# A Two-Helix Minibinder Against a MarR Family Protein: A Study in Molecular Recognition

The target was a MarR family protein from Actinomycetes, possibly one domain of it; such proteins are typically dimeric, DNA-binding transcription regulators. Structures and outcomes alike were computed, not measured, so every statement about binding here is a prediction.

Target sequence: MPDGDDLLDSSFVRDLVRLLQAFDREILGLYDALDPADDPVLAEAARGFRSHWAGPLVRLHRHGPLTVRALADHADVTHSAMSQTVTALRRAGLVEDAPASATRDGRTRAVALTARGARLAPYCAAEWRATERTWLELDAELSHPLSAVVAELRAAVARRPLAQRLRAHLEEPGEAPVTGR

Starting binder sequence: MKLTEEEKKESFRDLYELAKALAKGYFAQKIERNGGKNAEEIEKEMEEFLLILRYLFRPFVDS

The starting design, a minibinder of 63 residues, laid two helices against a largely helical surface of the target. On helix 1, the binder's Phe12 and Leu15 met target residues Trp135, Leu146 and Val150, while Lys9, Asp14 and Arg33 formed salt bridges with target residues of opposite charge. On helix 2, Phe49, Tyr55, Leu56, Phe57 and Phe60 supplied a mostly aromatic face. Near the end of that helix, Arg58 and Pro59 lay against target Trp128, and Asp62 in the closing loop paired with target Arg59. This design served as the first template.

1. The first variant combined Asp14 to Glu, Lys20 to Arg, Gln29 to Thr and Leu51 to Phe. It looked like a worse predicted binder than the template, which was kept. Glu14 preserved the salt bridge with target Arg154, Arg20 gained one with target Asp76, and Thr29 still touched target Leu8. Phe51, on helix 2, spread from target His52 onto Ala75, Val77 and Met82, while the binder's Arg54 lost its hydrogen bond to the backbone of target Ala75. The larger ring may have disturbed its surroundings, but the four substitutions cannot be separated.

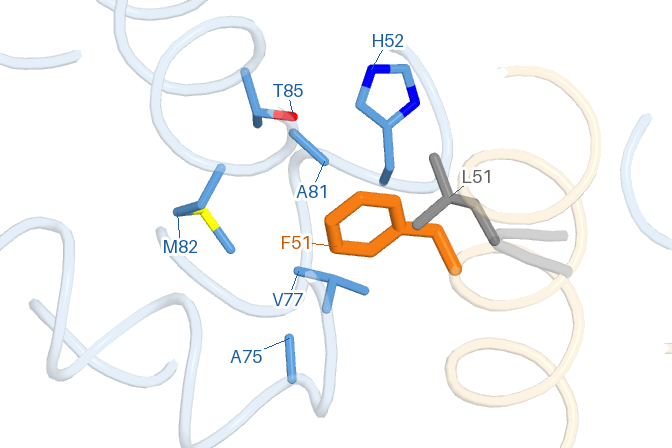
Leu51 to Phe in the binder, with the old side chain in gray, the new one in orange, and target residues His52, Ala75, Val77, Ala81, Met82 and Thr85 in blue. Dashes in these pictures mark polar contacts in a single prediction; the discussion ignores those that don't recur across predictions.

2. The next variant carried a single substitution, Leu51 to Ile. As long as it was included, the binder was predicted to outbind the template, and it became the new template. Both side chains rested on target His52, and the binder's Arg33 even lost a salt bridge with target Asp6. The two residues are equally greasy and differ only in branching, so shape is the likeliest reason; the contacts themselves do not explain the gain.

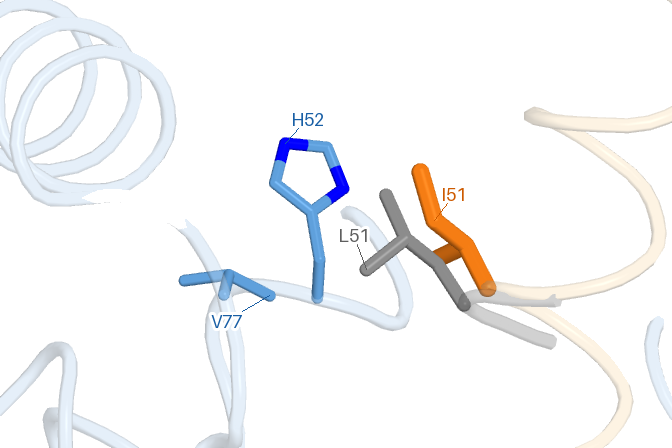
Leu51 to Ile in the binder, shown with target residues His52 and Val77.

3. Pro59 to Phe was tested at the end of helix 2. In comparison to the template, the variant showed a large predicted loss of affinity for the target, and the template stood. Pro59 had lain against target residues Trp128, Thr131 and Glu132. With Phe59 the modelling gave no dependable placement, so no new contacts could be read. A plausible inference is that the much bulkier ring did not fit where the compact proline had been.

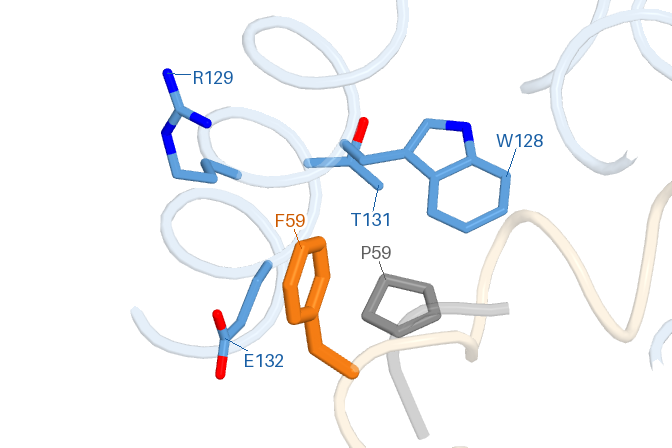
Pro59 to Phe in the binder, shown with target residues Trp128, Arg129, Thr131 and Glu132.

4. Leu56 to Val shortened a side chain in the middle of the helix 2 face. For binding to the target, the substitution was predicted to be harmful, and it was not adopted. Leu56 had reached target Leu20, Phe23 and Asp24; Val56 kept the last two and touched Trp135, but let go of Leu20. The hydrogen bond from the binder's backbone to target Trp135 survived. The smaller side chain probably buried less nonpolar surface.

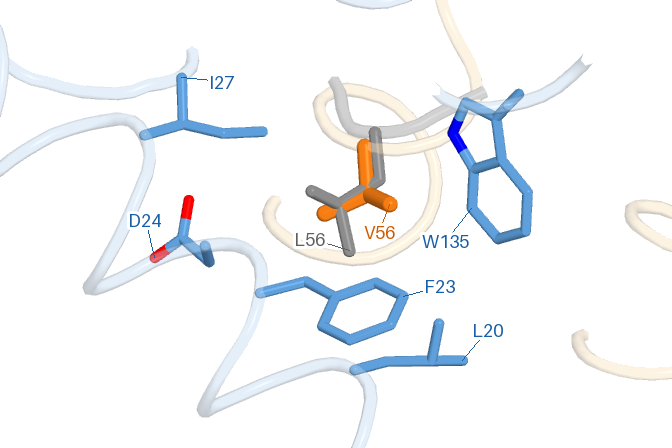
Leu56 to Val in the binder, shown with target residues Leu20, Phe23, Asp24, Ile27 and Trp135.

5. Tyr55 to Phe removed one hydroxyl group from helix 2. The variant looked like a better predicted binder than the template and replaced it, now carrying Ile51 and Phe55. Tyr55 had packed against target Ile27, Ser51 and Ala54 and hydrogen-bonded to target Glu127. Phe55 kept all the packing and gave up the hydrogen bond. The ring apparently mattered more than the hydroxyl, which may have been costly to bury beside nonpolar neighbors.

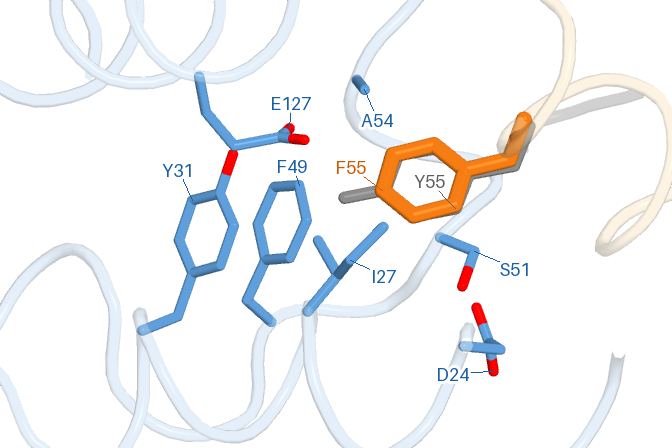
Tyr55 to Phe in the binder, shown with target residues Asp24, Ile27, Tyr31, Phe49, Ser51, Ala54 and Glu127.

6. Four helix 1 and loop positions changed together: Leu3 to Phe, Leu18 to Phe, Leu22 to Met and Tyr26 to Lys. As long as these were included, the binder was predicted to underperform the template by a wide margin, and none was kept. Phe3 still found target Ala148 and Ala151, but Met22 lost Leu22's contact with target Val13. Lys26 exchanged Tyr26's contacts with target Val13 and Arg14 for Leu8. Placing a positive charge near Arg14 in lieu of an aromatic ring may have hurt, although no single substitution can be blamed.

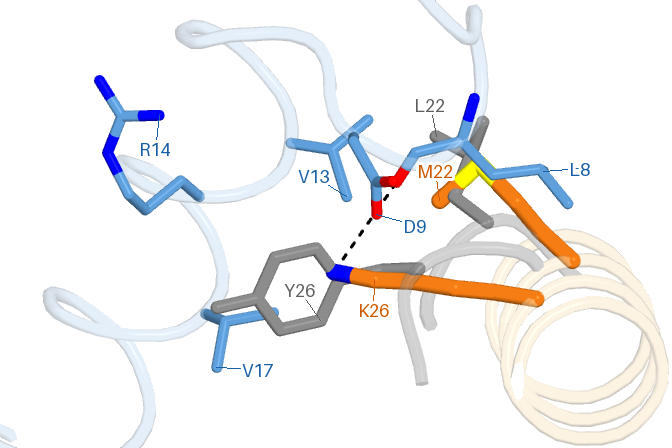
Tyr26 to Lys and Leu22 to Met in the binder, shown with target residues Leu8, Asp9, Val13, Arg14 and Val17.

7. This variant joined Lys9 to Arg and Arg33 to Lys with two reversions, Ile51 to Leu and Phe55 to Tyr. In comparison to the template, it showed a predicted loss of affinity for the target, and the template was retained. The charge swaps preserved the salt bridges with target Glu132 and Asp9. Tyr55 recovered its hydrogen bond to target Glu127, yet the binder's Glu10 lost a salt bridge with target Arg154. The result agreed with the earlier gains from Ile51 and Phe55, without proving which change was responsible.

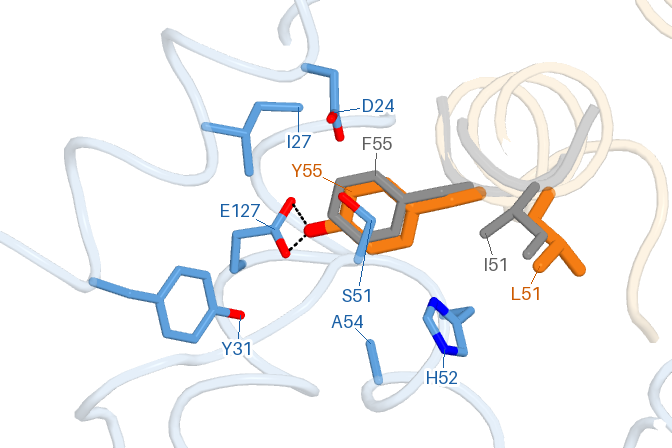
Phe55 to Tyr and Ile51 to Leu in the binder, shown with target residues Asp24, Ile27, Tyr31, Ser51, His52, Ala54 and Glu127.

8. Ser11 to Ala altered a small residue on helix 1. For binding to the target, the substitution was predicted to be inconsequential, and the template did not change. Ser11 had hydrogen-bonded to the backbone of target Ser147 while packing on Ser147 and Val150. Ala11 kept the packing without the hydrogen bond, which suggests that this bond contributed little overall.

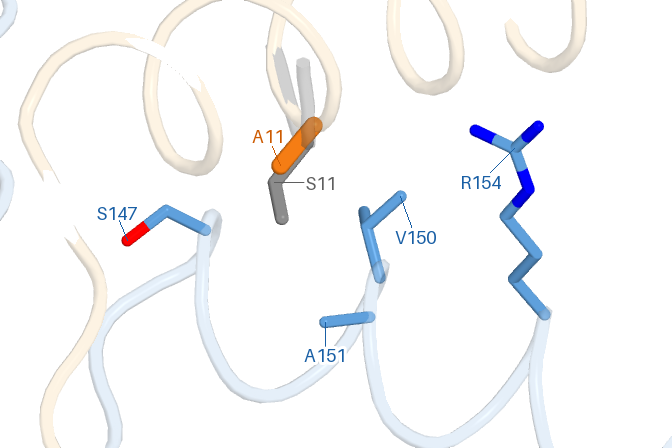
Ser11 to Ala in the binder, shown with target residues Ser147, Val150, Ala151 and Arg154.

9. Phe12 to Tyr, Leu18 to Gln, Leu22 to Ile and Phe49 to Trp were introduced together. The variant looked like a far worse predicted binder than the template and was set aside. Phe12 had packed on target Trp135, Asp139 and Ser147, and Phe49 on Val17, Leu20 and Gln21. The model no longer placed the binder reliably, so the new contacts are unknown. Added polarity at positions 12 and 18 is one possible cause among several.

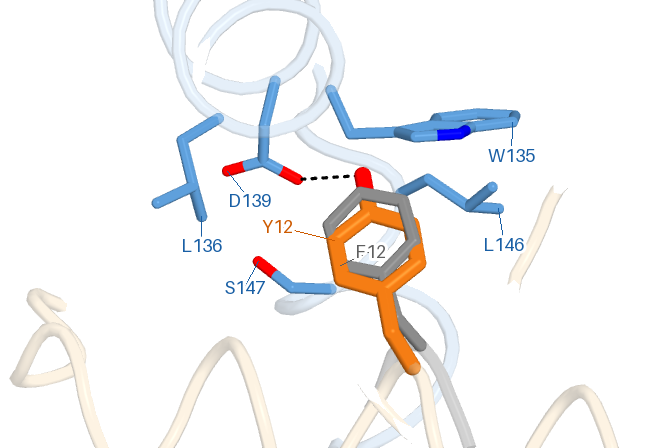
Phe12 to Tyr in the binder, shown with target residues Trp135, Leu136, Asp139, Leu146 and Ser147.

10. Phe55 to Ile replaced the ring with a branched aliphatic chain. As long as it was included, the binder was predicted to fall far short of the template, which remained in place. Phe55 had covered target Ile27, Ser51 and Ala54; Ile55 held Ser51, touched His52 and lost the other two. Its smaller, non-aromatic side chain probably could not cover the same surface.

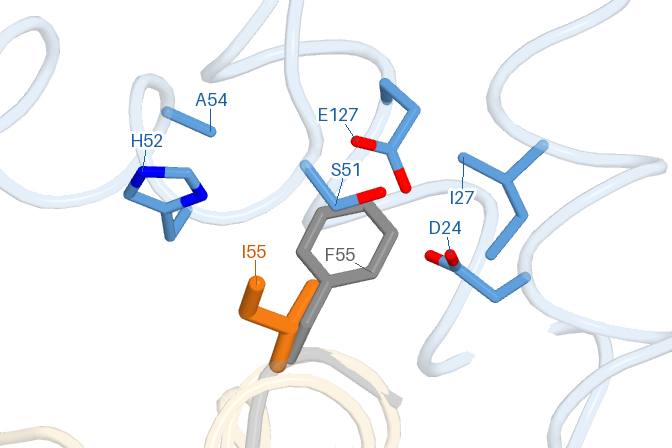
Phe55 to Ile in the binder, shown with target residues Asp24, Ile27, Ser51, His52, Ala54 and Glu127.

11. Arg58 to His was tried near the end of helix 2. In comparison to the template, the variant showed a predicted loss of affinity for the target, and Arg58 stayed. Both side chains packed on target Trp128, but the binder's backbone hydrogen bond to Trp128 disappeared, as did Pro59's contact with that residue. Histidine is shorter and less reliably charged than arginine, which may have suited this site less well, with acidic target Glu127 nearby.

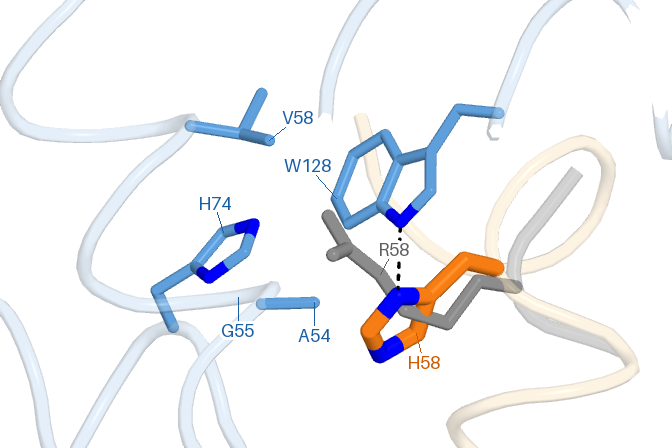
Arg58 to His in the binder, shown with target residues Ala54, Gly55, Val58, His74 and Trp128.

12. Glu5 to Asp, Leu22 to Asn, Phe49 to Gln and Phe57 to Tyr were combined. For binding to the target, this set was predicted to be severely harmful, and none was carried forward. Leu22 had met target Val13, Phe49 had covered Val17, Leu20 and Gln21, and Phe57 had packed on Trp135. No trustworthy arrangement emerged for the variant. Polar groups replacing greasy ones at positions 22 and 49 offer a reasonable but unisolated explanation.

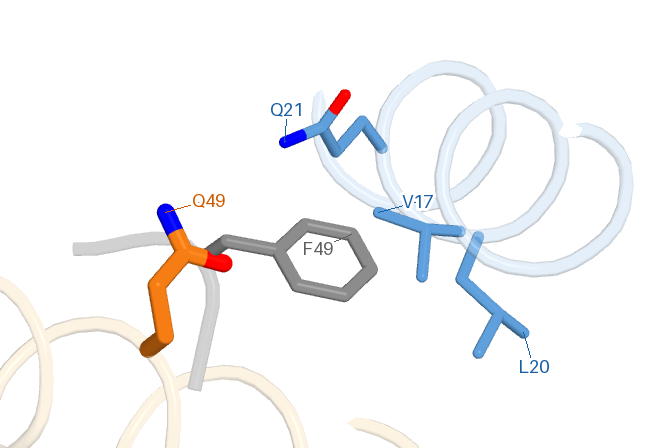
Phe49 to Gln in the binder, shown with target residues Val17, Leu20 and Gln21.

13. Ile52 to Ser exchanged a nonpolar helix 2 residue for a small polar one. The variant looked like a worse predicted binder than the template, so Ile52 was kept. Both residues packed on target Asp24, and no listed contact was lost. Serine's smaller nonpolar surface is the likely difference.

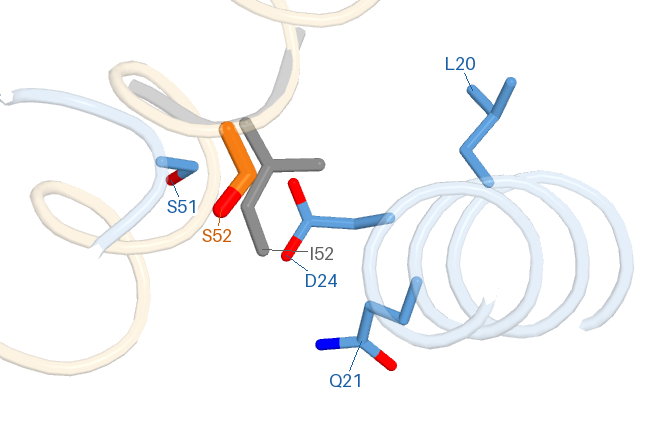
Ile52 to Ser in the binder, shown with target residues Leu20, Gln21, Asp24 and Ser51.

14. Glu5 to Tyr, Lys9 to Arg, Phe27 to Tyr and Met46 to Glu were made together. As long as they were included, the binder was predicted to outbind the template, and all four were carried forward. Glu5 had only grazed target Leu136; Tyr5 packed on Leu136 and Glu132 and hydrogen-bonded to Glu132. Arg9 maintained the salt bridge with Glu132, while positions 27 and 46 showed little change. Replacing a negative charge near Glu132 with an aromatic residue plausibly helped, but the gain belongs to the set.

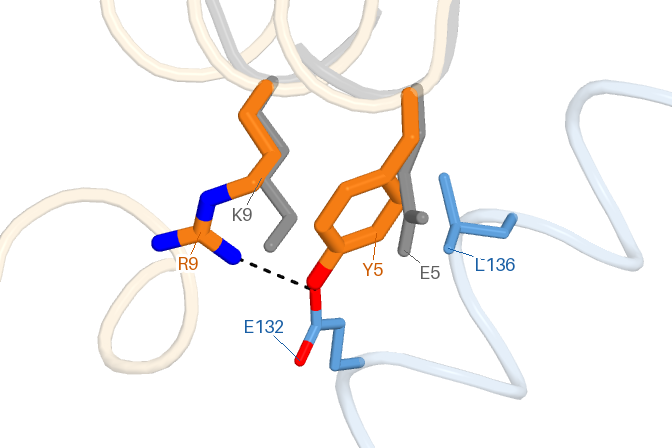
Glu5 to Tyr and Lys9 to Arg in the binder, shown with target residues Glu132 and Leu136.

15. Ser11 to Val returned to the small helix 1 position. In comparison to the template, the variant showed a large predicted loss of affinity for the target and was not adopted. Val11 still packed on target Ser147 and Val150, but Ser11's hydrogen bonds to the Ser147 backbone and to Arg154 were gone. Because alanine had been tolerated there, valine's greater bulk is a likelier culprit than the missing Ser147 bond alone.

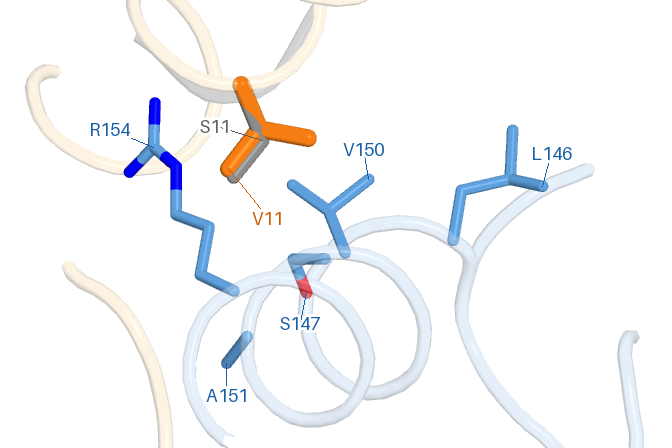
Ser11 to Val in the binder, shown with target residues Leu146, Ser147, Val150, Ala151 and Arg154.

16. Glu32 to Ala removed a charge from helix 1. For binding to the target, the substitution was predicted to be inconsequential, and the template was left unchanged. Neither side chain had a lasting contact with the target, which fits the outcome.

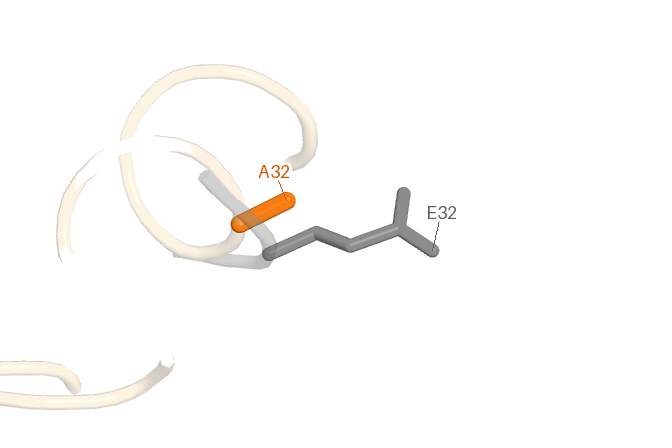
Glu32 to Ala in the binder, at a position with no target residue close enough to be drawn.

17. Arg33 to Lys, Ile51 to Leu, Leu56 to Met and Asp62 to Trp were combined. The variant looked like a far worse predicted binder than the template, which was retained. Lys33 and Leu51 kept their predecessors' contacts, and Met56 reached additional target residues, Asp24 and Ile27. Trp62 spread across several target residues, including Trp128 and His74, but lost Asp62's salt bridge with target Arg59. That lost charge pairing may have contributed; the set does not reveal how much.

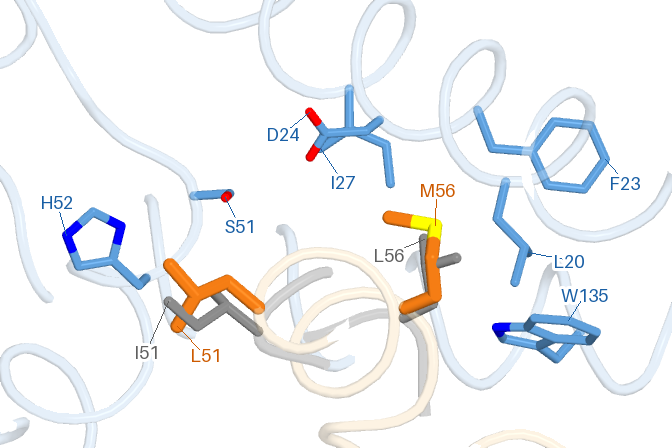
Leu56 to Met and Ile51 to Leu in the binder, shown with target residues Leu20, Phe23, Asp24, Ile27, Ser51, His52 and Trp135.

The best design overall was therefore the template formed in the fourteenth trial. It carried Tyr5, Arg9, Tyr27, Glu46, Ile51 and Phe55, and was predicted to bind far better than the starting design.

Final binder sequence: MKLTYEEKRESFRDLYELAKALAKGYYAQKIERNGGKNAEEIEKEEEEFLIILRFLFRPFVDS

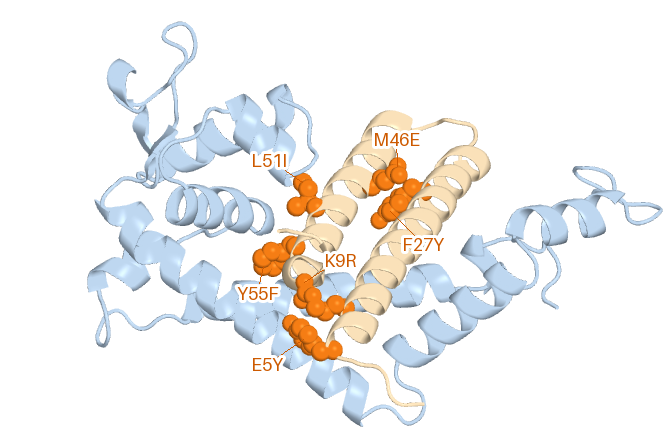
The whole final complex, with the target in pale blue, the binder in pale orange, and the side chains that differ from the start as orange spheres.

What the predictions favor for this target is a greasy, well-fitted helix 2 framed by charges. At position 55, a phenylalanine ring against target Ile27, Ser51 and Ala54 was preferred to tyrosine and strongly preferred to isoleucine. Position 56 favored leucine over the shorter valine; methionine appeared only in a failing group. Position 51 favored isoleucine over leucine, and position 52 a nonpolar side chain over serine. Phe49 and Phe57 seem worth keeping, though their replacements were never tested alone.

At the edges, the predictions favor arginine at position 58 and compact proline at position 59, both beside target Trp128. Asp62, facing target Arg59, and a basic residue at position 9, facing target Glu132, are sensible charge matches, as is an acid at position 14 facing target Arg154. On helix 1, position 11 should stay small: serine and alanine were predicted to be equivalent, valine much worse. Tyrosine at position 5 is promising near target Glu132, but its benefit was not isolated.

The predictions advise against bulk at tight positions, against polar replacements on the greasy face, and against trading a matched charge for more surface. They also caution that an extra contact or hydrogen bond does not by itself make a better binder.